# Designing a nanobody against a HIT domain-containing protein

The target is a HIT domain-containing protein from the Patescibacteria group, possibly a single domain of it: MENCIFCKIVKKEIPCVKVYEDENFLAFLDIEPVMDGHLLIIPKEHVVWMQDAEDETISEIFKLSKKLMHAQKISLGCDYVVISVVGKDVPHFHVHLIPRLLNDKFSNWPTKKYQGEEANKIAEKISSAL

The starting nanobody (VHH) is: QVQLVESGGGLVQAGGSLRLSCAASGATDGIKVMTWFRQAPGKEREFVAAVFTNFDATTYLPSVKGRFTISRDNAKNTVYLQMSSLKPEDTAVYYCGGINLKRDYDGNLTTYWGQGTQVTVSS

Co-folded model of the target and the binder:
């Protein structure tokens, strides 16, 4: 896709610091990392959202994530790895693997509380659309 | 405003070398990738090489890999393309580009281009 930075990386028109590549996937360092070793894993085929990807692609990218998380823990000495699928900033399905320390100082996510029947109504909406 | 100015083009015999320069000025802090493209008469622009402005990671068109080297000097806001072992098929106008990796309001990547510099390789 002409407007996708990750497609340009797959075509080697934008460079990357590659960690892994096979026929279907590419993993490389995020250029604005949260922590040293912050990886992005992408399918080479352009798909925007995770829910739009082929089931096999989803299965394989998570198996690959497992391998890369182990490599990150061994090589970087992090305590755990956060896996995240966001997709807001680049419209190409990508998995973040972010090394973390138990005592690092990154912010928690803000939370809210449900009131009245809100939780039940939202649960019914989601269940009904399955 | 971003301005990109190429220099260093010219006429060279096959097997020779040239070094192209691209000086960037203006609001360049959003540019994360510097690139070289080329366009021969009657052909579409063809990717040649790219480098990150804050990493030394590079990528090249396969037909130029090993012959061309892209590099940068951040103190001078300048990107270079060292071309060696030039062939007549390398004859083209060479364009420097700067890519902002954040999408604009329409969802497009913004690329700034220079005016181009002619490279002619004679037999």

The site comprises the target's helical residues I5 and K8 and its loop residues N3, K12 to V17, I31, E32 and K88 to P91. The nanobody meets it with CDR2, CDR3 and framework residue F47. Numbering is sequential along each chain and follows no antibody scheme.

All structures and binding effects here are computed, and none is measured. Each round modifies the best design so far and is compared with it, and substitutions are carried forward only when predicted binding improves.

1. The binder receives N54F in CDR2 and L109E in CDR3. N54 has no steady contact, while L109 packs against the target's I5 and K8. Predicted binding is reduced, and the variant cannot be placed with confidence. A charge beside the nonpolar I5 may be costly, but the two substitutions cannot be judged separately.

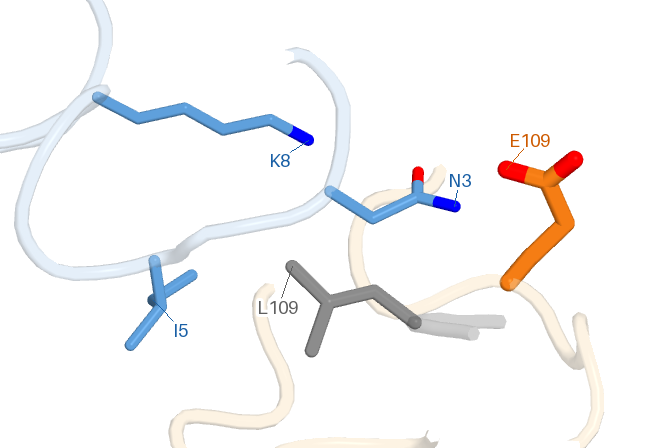
L109E with target residues N3, I5 and K8, showing the old side chain in gray, the new one in orange and the target's residues in blue. Here and below, any dashes link polar atoms that lie close in one sampled model; the discussion ignores those that don't recur across predictions.

2. F55T replaces a CDR2 ring that rests on the target's V17 and I31. The variant is predicted to bind worse, and no reliable pose emerges. The smaller, more polar threonine may cover this hydrophobic patch poorly in a design with little other grip on it.

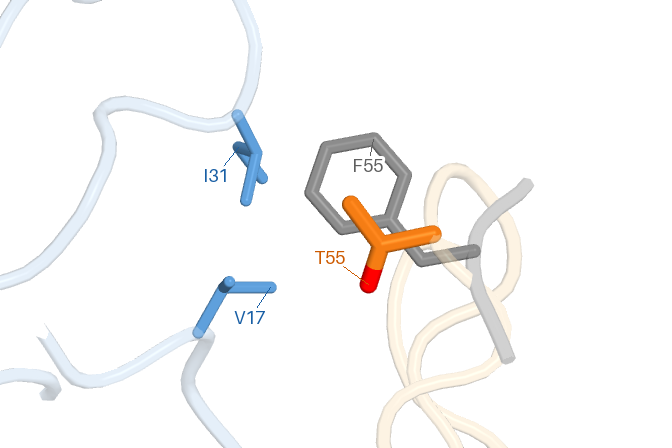
F55T with target residues V17 and I31, the two designs superimposed.

3. A57V enlarges a CDR2 residue that only grazes the target's P15, C16 and V17. Predicted affinity rises, and the substitution is kept. Valine packs against all three, although the binder's F55 loses contact with V17. The two added methyl groups probably fill space that alanine leaves open.

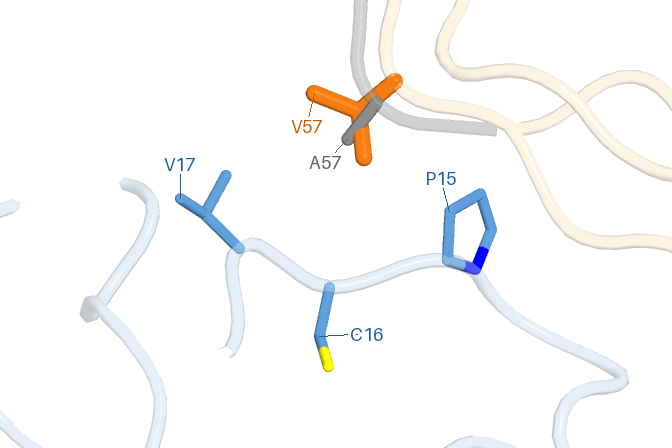
A57V with target residues P15, C16 and V17.

4. L109Y changes the CDR3 leucine, which now lies against the target's N3, I5 and K8. Predicted binding is improved, and Y109 is carried forward. Tyrosine keeps the I5 contact, reaches P91 and forms a hydrogen bond to the backbone of D89, apparently bridging a target helix and loop. Elsewhere, the binder's T59 gains contact with the target's I14, and F47 loses contact with the target's K12.

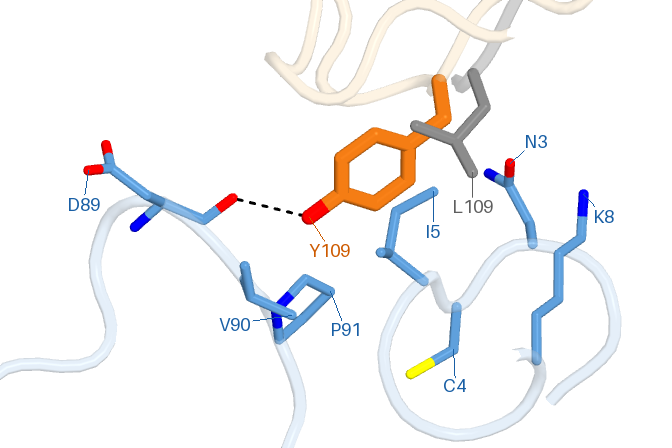
L109Y with target residues N3, C4, I5, K8, D89, V90 and P91.

5. F52Y adds a hydroxyl to a CDR2 ring that packs on the target's P15 and I31. Predicted binding is essentially unchanged, so F52 stays. Tyrosine preserves both contacts and adds a hydrogen bond to the P15 backbone. That bond may only repay the cost of removing water from the two polar groups.

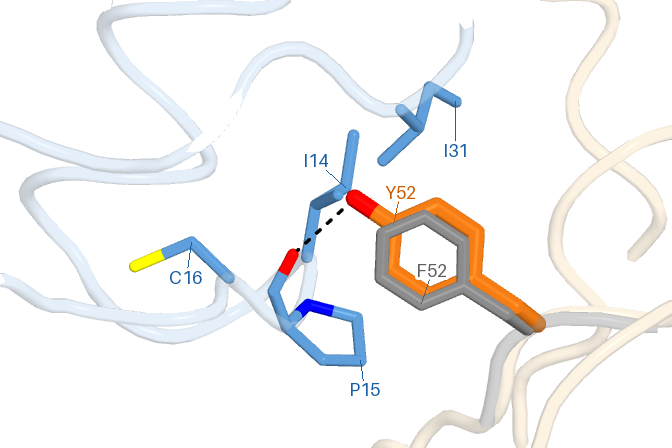
F52Y with target residues I14, P15, C16 and I31.

6. N108T alters a CDR3 residue that is hydrogen-bonded to the target's N3. Predicted affinity holds about level, and N108 is retained. Threonine packs against N3 without the bond, suggesting that this interaction is easily replaced or contributes little.

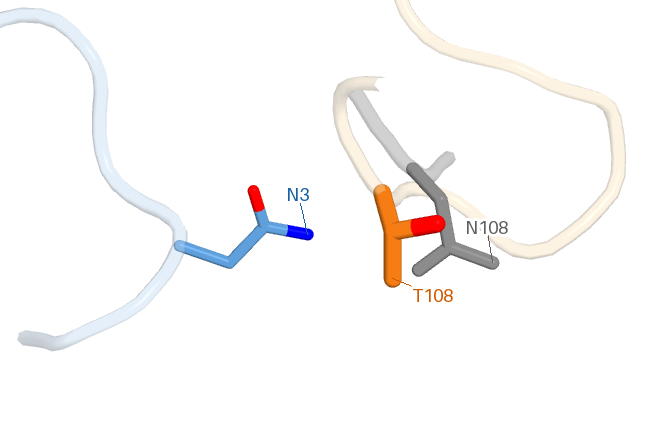
N108T with target residue N3.

7. Y109F removes the hydroxyl from the binder tyrosine that touches the target's I5 and P91 and bonds to the D89 backbone. Predicted affinity falls. Phenylalanine settles against the target's N3, C4, I5 and K8, leaving D89 and P91. The binder's R103 gains packing and a backbone hydrogen bond at D89, but this does not make up the loss. The hydroxyl therefore seems to hold the ring in its bridging position.

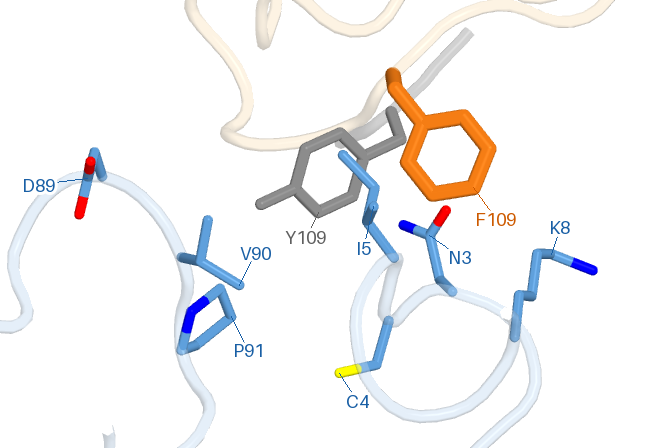
Y109F with target residues N3, C4, I5, K8, D89, V90 and P91.

8. F55I in CDR2 is combined with L101F in CDR3. F55 touches the target's I31, and L101 its I5. This variant is predicted to bind better, and both substitutions are kept. I55 has no steady contact, whereas F101 spans I5 and I14. The binder's V33 and F52 also close on I14, while its T59 stops packing against the target's K12 and E13. Fuller burial of I14 is a plausible explanation, although neither substitution is tested alone. In this setting, a ring at position 55 appears dispensable.

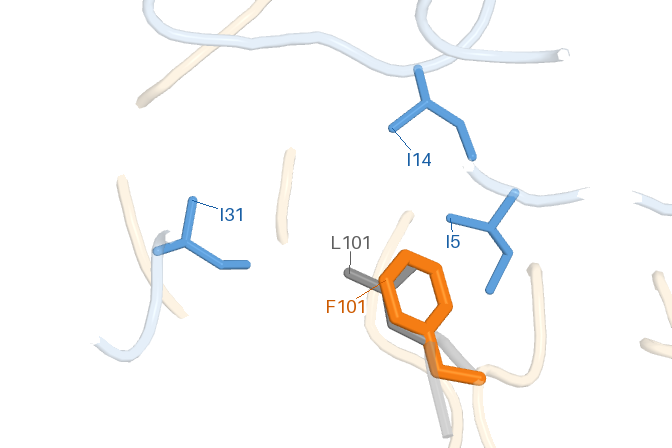
L101F with target residues I5, I14 and I31.

9. F52Y is tried again, now that the binder's F52 touches the target's I14 as well as P15 and I31. There is no appreciable change in predicted binding, and phenylalanine remains. Tyrosine keeps all three contacts and again bonds to the P15 backbone. The shared aromatic ring seems to do the useful work in both settings.

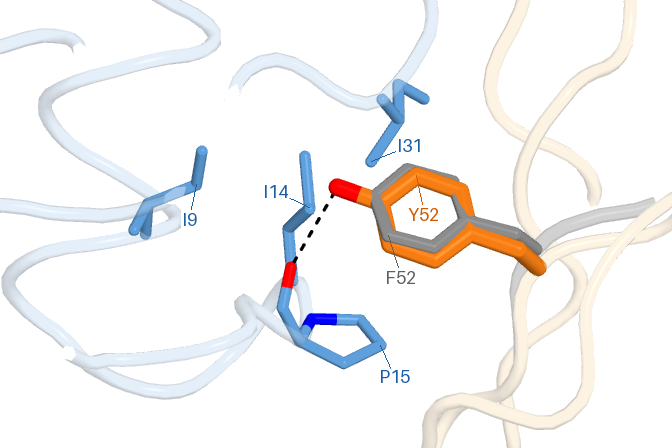
F52Y with target residues I9, I14, P15 and I31.

10. V33S puts a small polar residue in place of the CDR1 valine that packs on the target's I14. Predicted binding is greatly reduced, with no dependable pose. Serine probably leaves a gap in the hydrophobic enclosure around I14, though an effect on the shape of CDR1 is also possible.

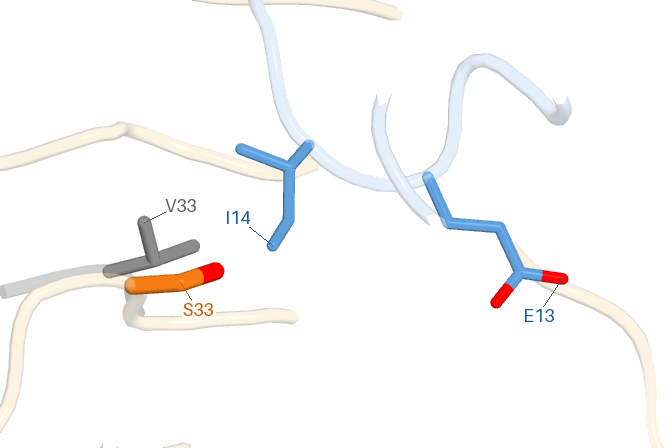
V33S with target residues E13 and I14, the two designs superimposed.

11. N54Y introduces a large ring at a CDR2 position that just brushes the target's I31. Predicted affinity falls sharply. Tyrosine packs against the target's E32 and P33, and the nanobody shifts. Its T35, F47 and A50 move onto the target's P15, while V33 and F52 leave I14 and F47 leaves E13. The new contacts appear to be a poor exchange for the packing around I14.

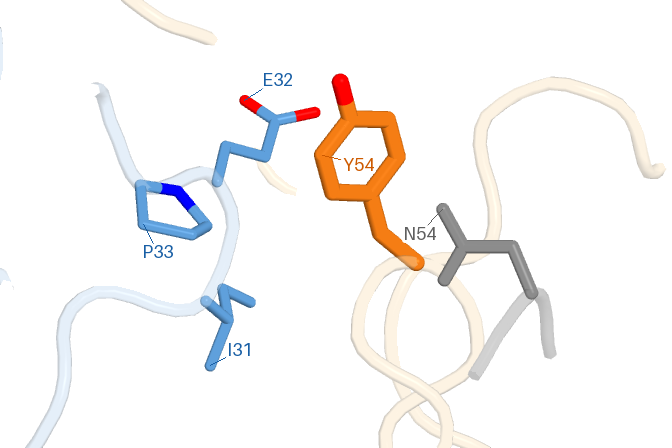
N54Y with target residues I31, E32 and P33, the two designs superimposed.

12. D106G removes a CDR3 side chain that has no steady contact with the target. The variant is predicted to bind worse. Glycine lies only loosely against the target's K88, D89 and P91, and the pose changes. The binder's F37 meets the target's E13 and P15, and F47 moves from E13 to P15, while V33 and F52 lose I14. Direct contacts at position 106 do not explain this, but glycine may make the loop too flexible.

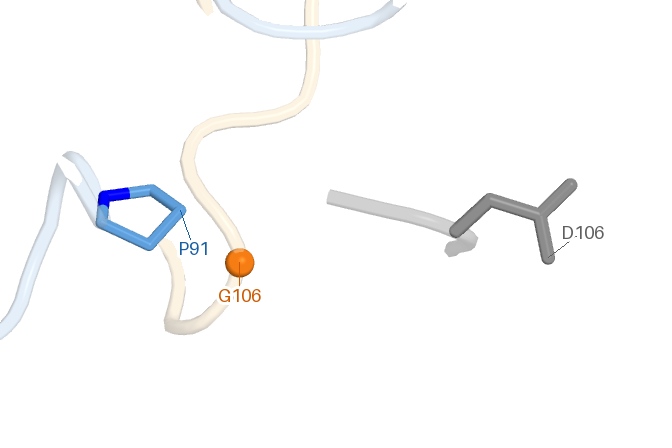
D106G with target residue P91, the two designs superimposed.

13. V57I lengthens the CDR2 valine that sits on the target's P15, C16 and V17. Predicted binding is about the same, so V57 stays. Isoleucine touches P15 and V17 but not C16. Valine seems already large enough for this surface.

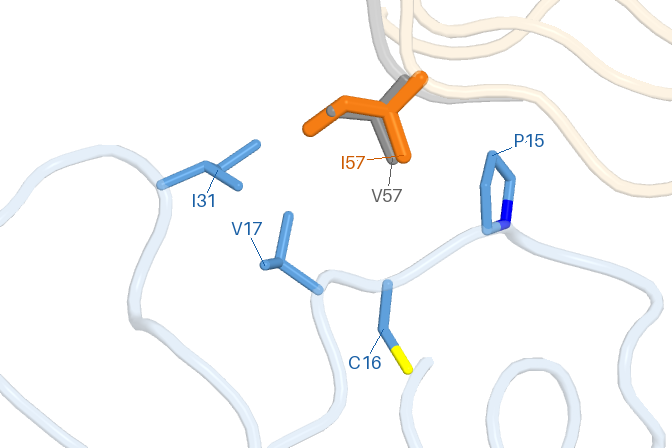
V57I with target residues P15, C16, V17 and I31.

14. T59K replaces a CDR2 threonine that packs on the target's P15 and forms a hydrogen bond to its K12 backbone. Predicted binding is much reduced, and the binder's placement becomes uncertain. A long, charged lysine probably cannot reproduce threonine's close fit to the backbone.

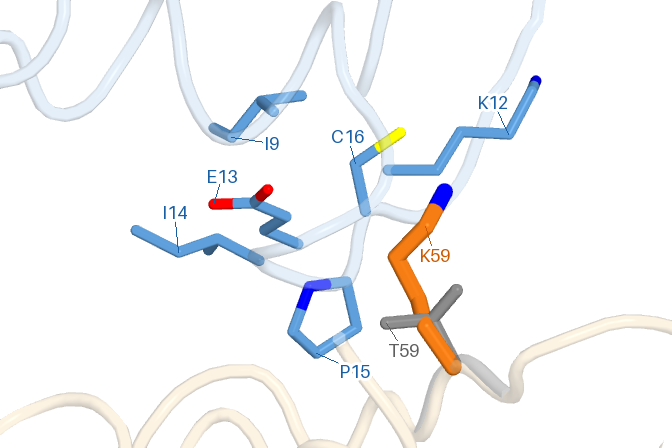
T59K with target residues I9, K12, E13, I14, P15 and C16, the two designs superimposed.

15. I99A and F101R are made together in CDR3. Both original residues pack on the target's I14, and F101 also covers its I5. The variant is predicted to bind far worse and has no trustworthy pose. Shrinking one side chain and charging the other probably disrupts the hydrophobic cluster, but the share due to each is unknown.

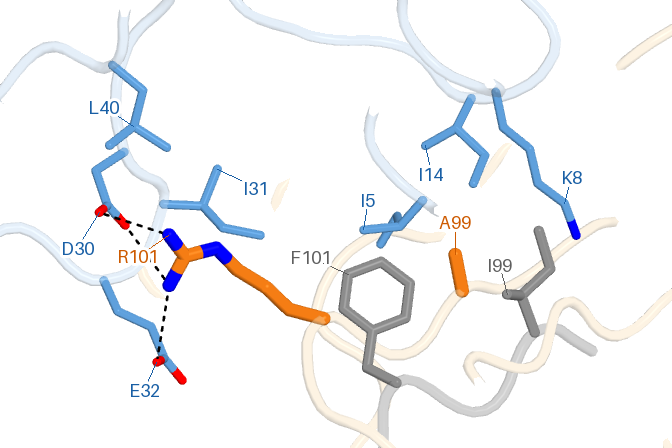
F101R and I99A with target residues I5, K8, I14, D30, I31, E32 and L40.

16. V51S in CDR2 is paired with Y109D in CDR3. V51 grazes the target's P15, while Y109 links its I5, D89 and P91. Predicted affinity falls. Neither new residue makes a steady contact, and the nanobody shifts. Its K32, T35 and F37 meet the target's I31, P15 and E13, respectively, as V33 and F52 leave I14 and F47 leaves E13. Loss of the tyrosine bridge would fit round 7, although V51S may contribute.

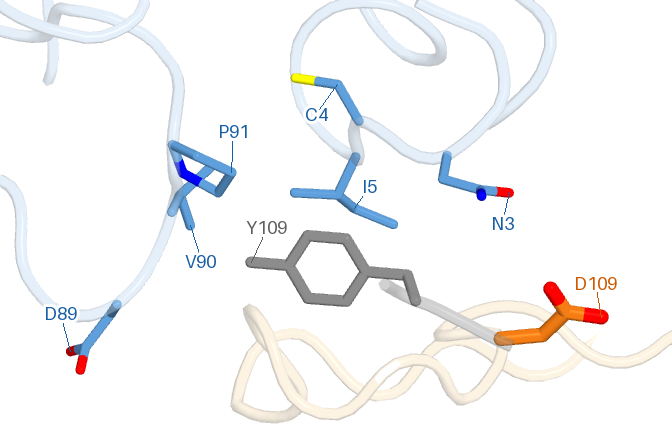
Y109D with target residues N3, C4, I5, D89, V90 and P91.

17. V57A restores the starting alanine where the binder's valine packs on the target's P15, C16 and V17. Predicted binding is reduced. Alanine makes only a glancing contact with V17, and the pose moves. The binder's K32 reaches the target's I31, and T35 and F47 reach P15, while V33 and F52 lose I14 and F47 loses E13. Together with round 3, this suggests that valine both fills space and steadies the pose.

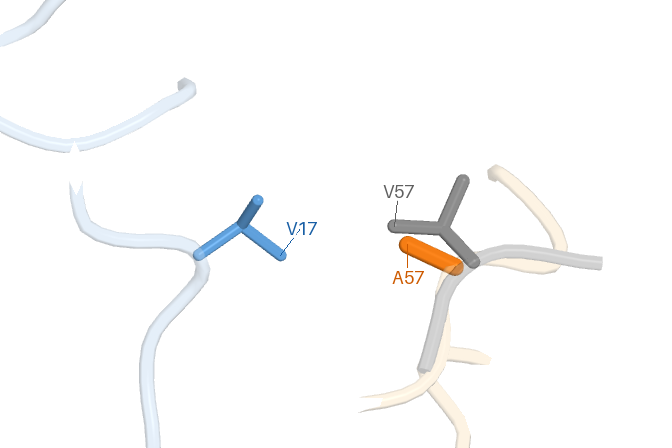
V57A with target residue V17, the two designs superimposed.

The best design overall comes from round 8 and carries F55I, A57V, L101F and L109Y. It is predicted to bind far better than the starting nanobody, and its modelled interface is moderately confident.

Its sequence is: QVQLVESGGGLVQAGGSLRLSCAASGATDGIKVMTWFRQAPGKEREFVAAVFTNIDVTTYLPSVKGRFTISRDNAKNTVYLQMSSLKPEDTAVYYCGGINFKRDYDGNYTTYWGQGTQVTVSS

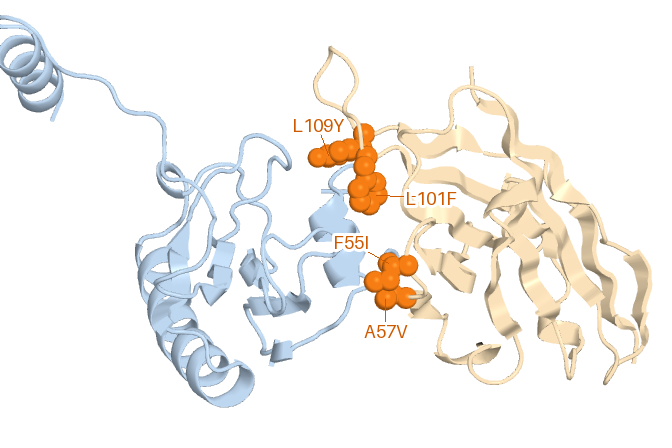
The whole final complex, with the target in pale blue, the binder in pale orange and the side chains that differ from the start as orange spheres.

For this target, the predictions favor a hydrophobic enclosure around its I14, formed by the binder's V33, F52, I99 and F101, with F101 also covering the target's I5. Position 52 accepts phenylalanine or tyrosine, and position 57 favors valine or isoleucine against the target's P15 to V17. Two polar anchors complement this packing: a compact threonine at 59 bonds to the target's K12 backbone, and tyrosine at 109 bonds to its D89 backbone while touching I5 and P91. The binder's F47 on the target's E13, and R103 on its P91 and K88 backbone, complete the interface, though neither is varied.

The predictions disfavor small or charged residues around the target's I14, alanine at binder position 57, lysine at 59 and loss of the hydroxyl at 109. Acidic residues at 109 also fare poorly, although they appear only in paired substitutions. A bulky ring at 54 and glycine at 106 are best avoided as well, since even positions with little direct contact can alter the modelled pose.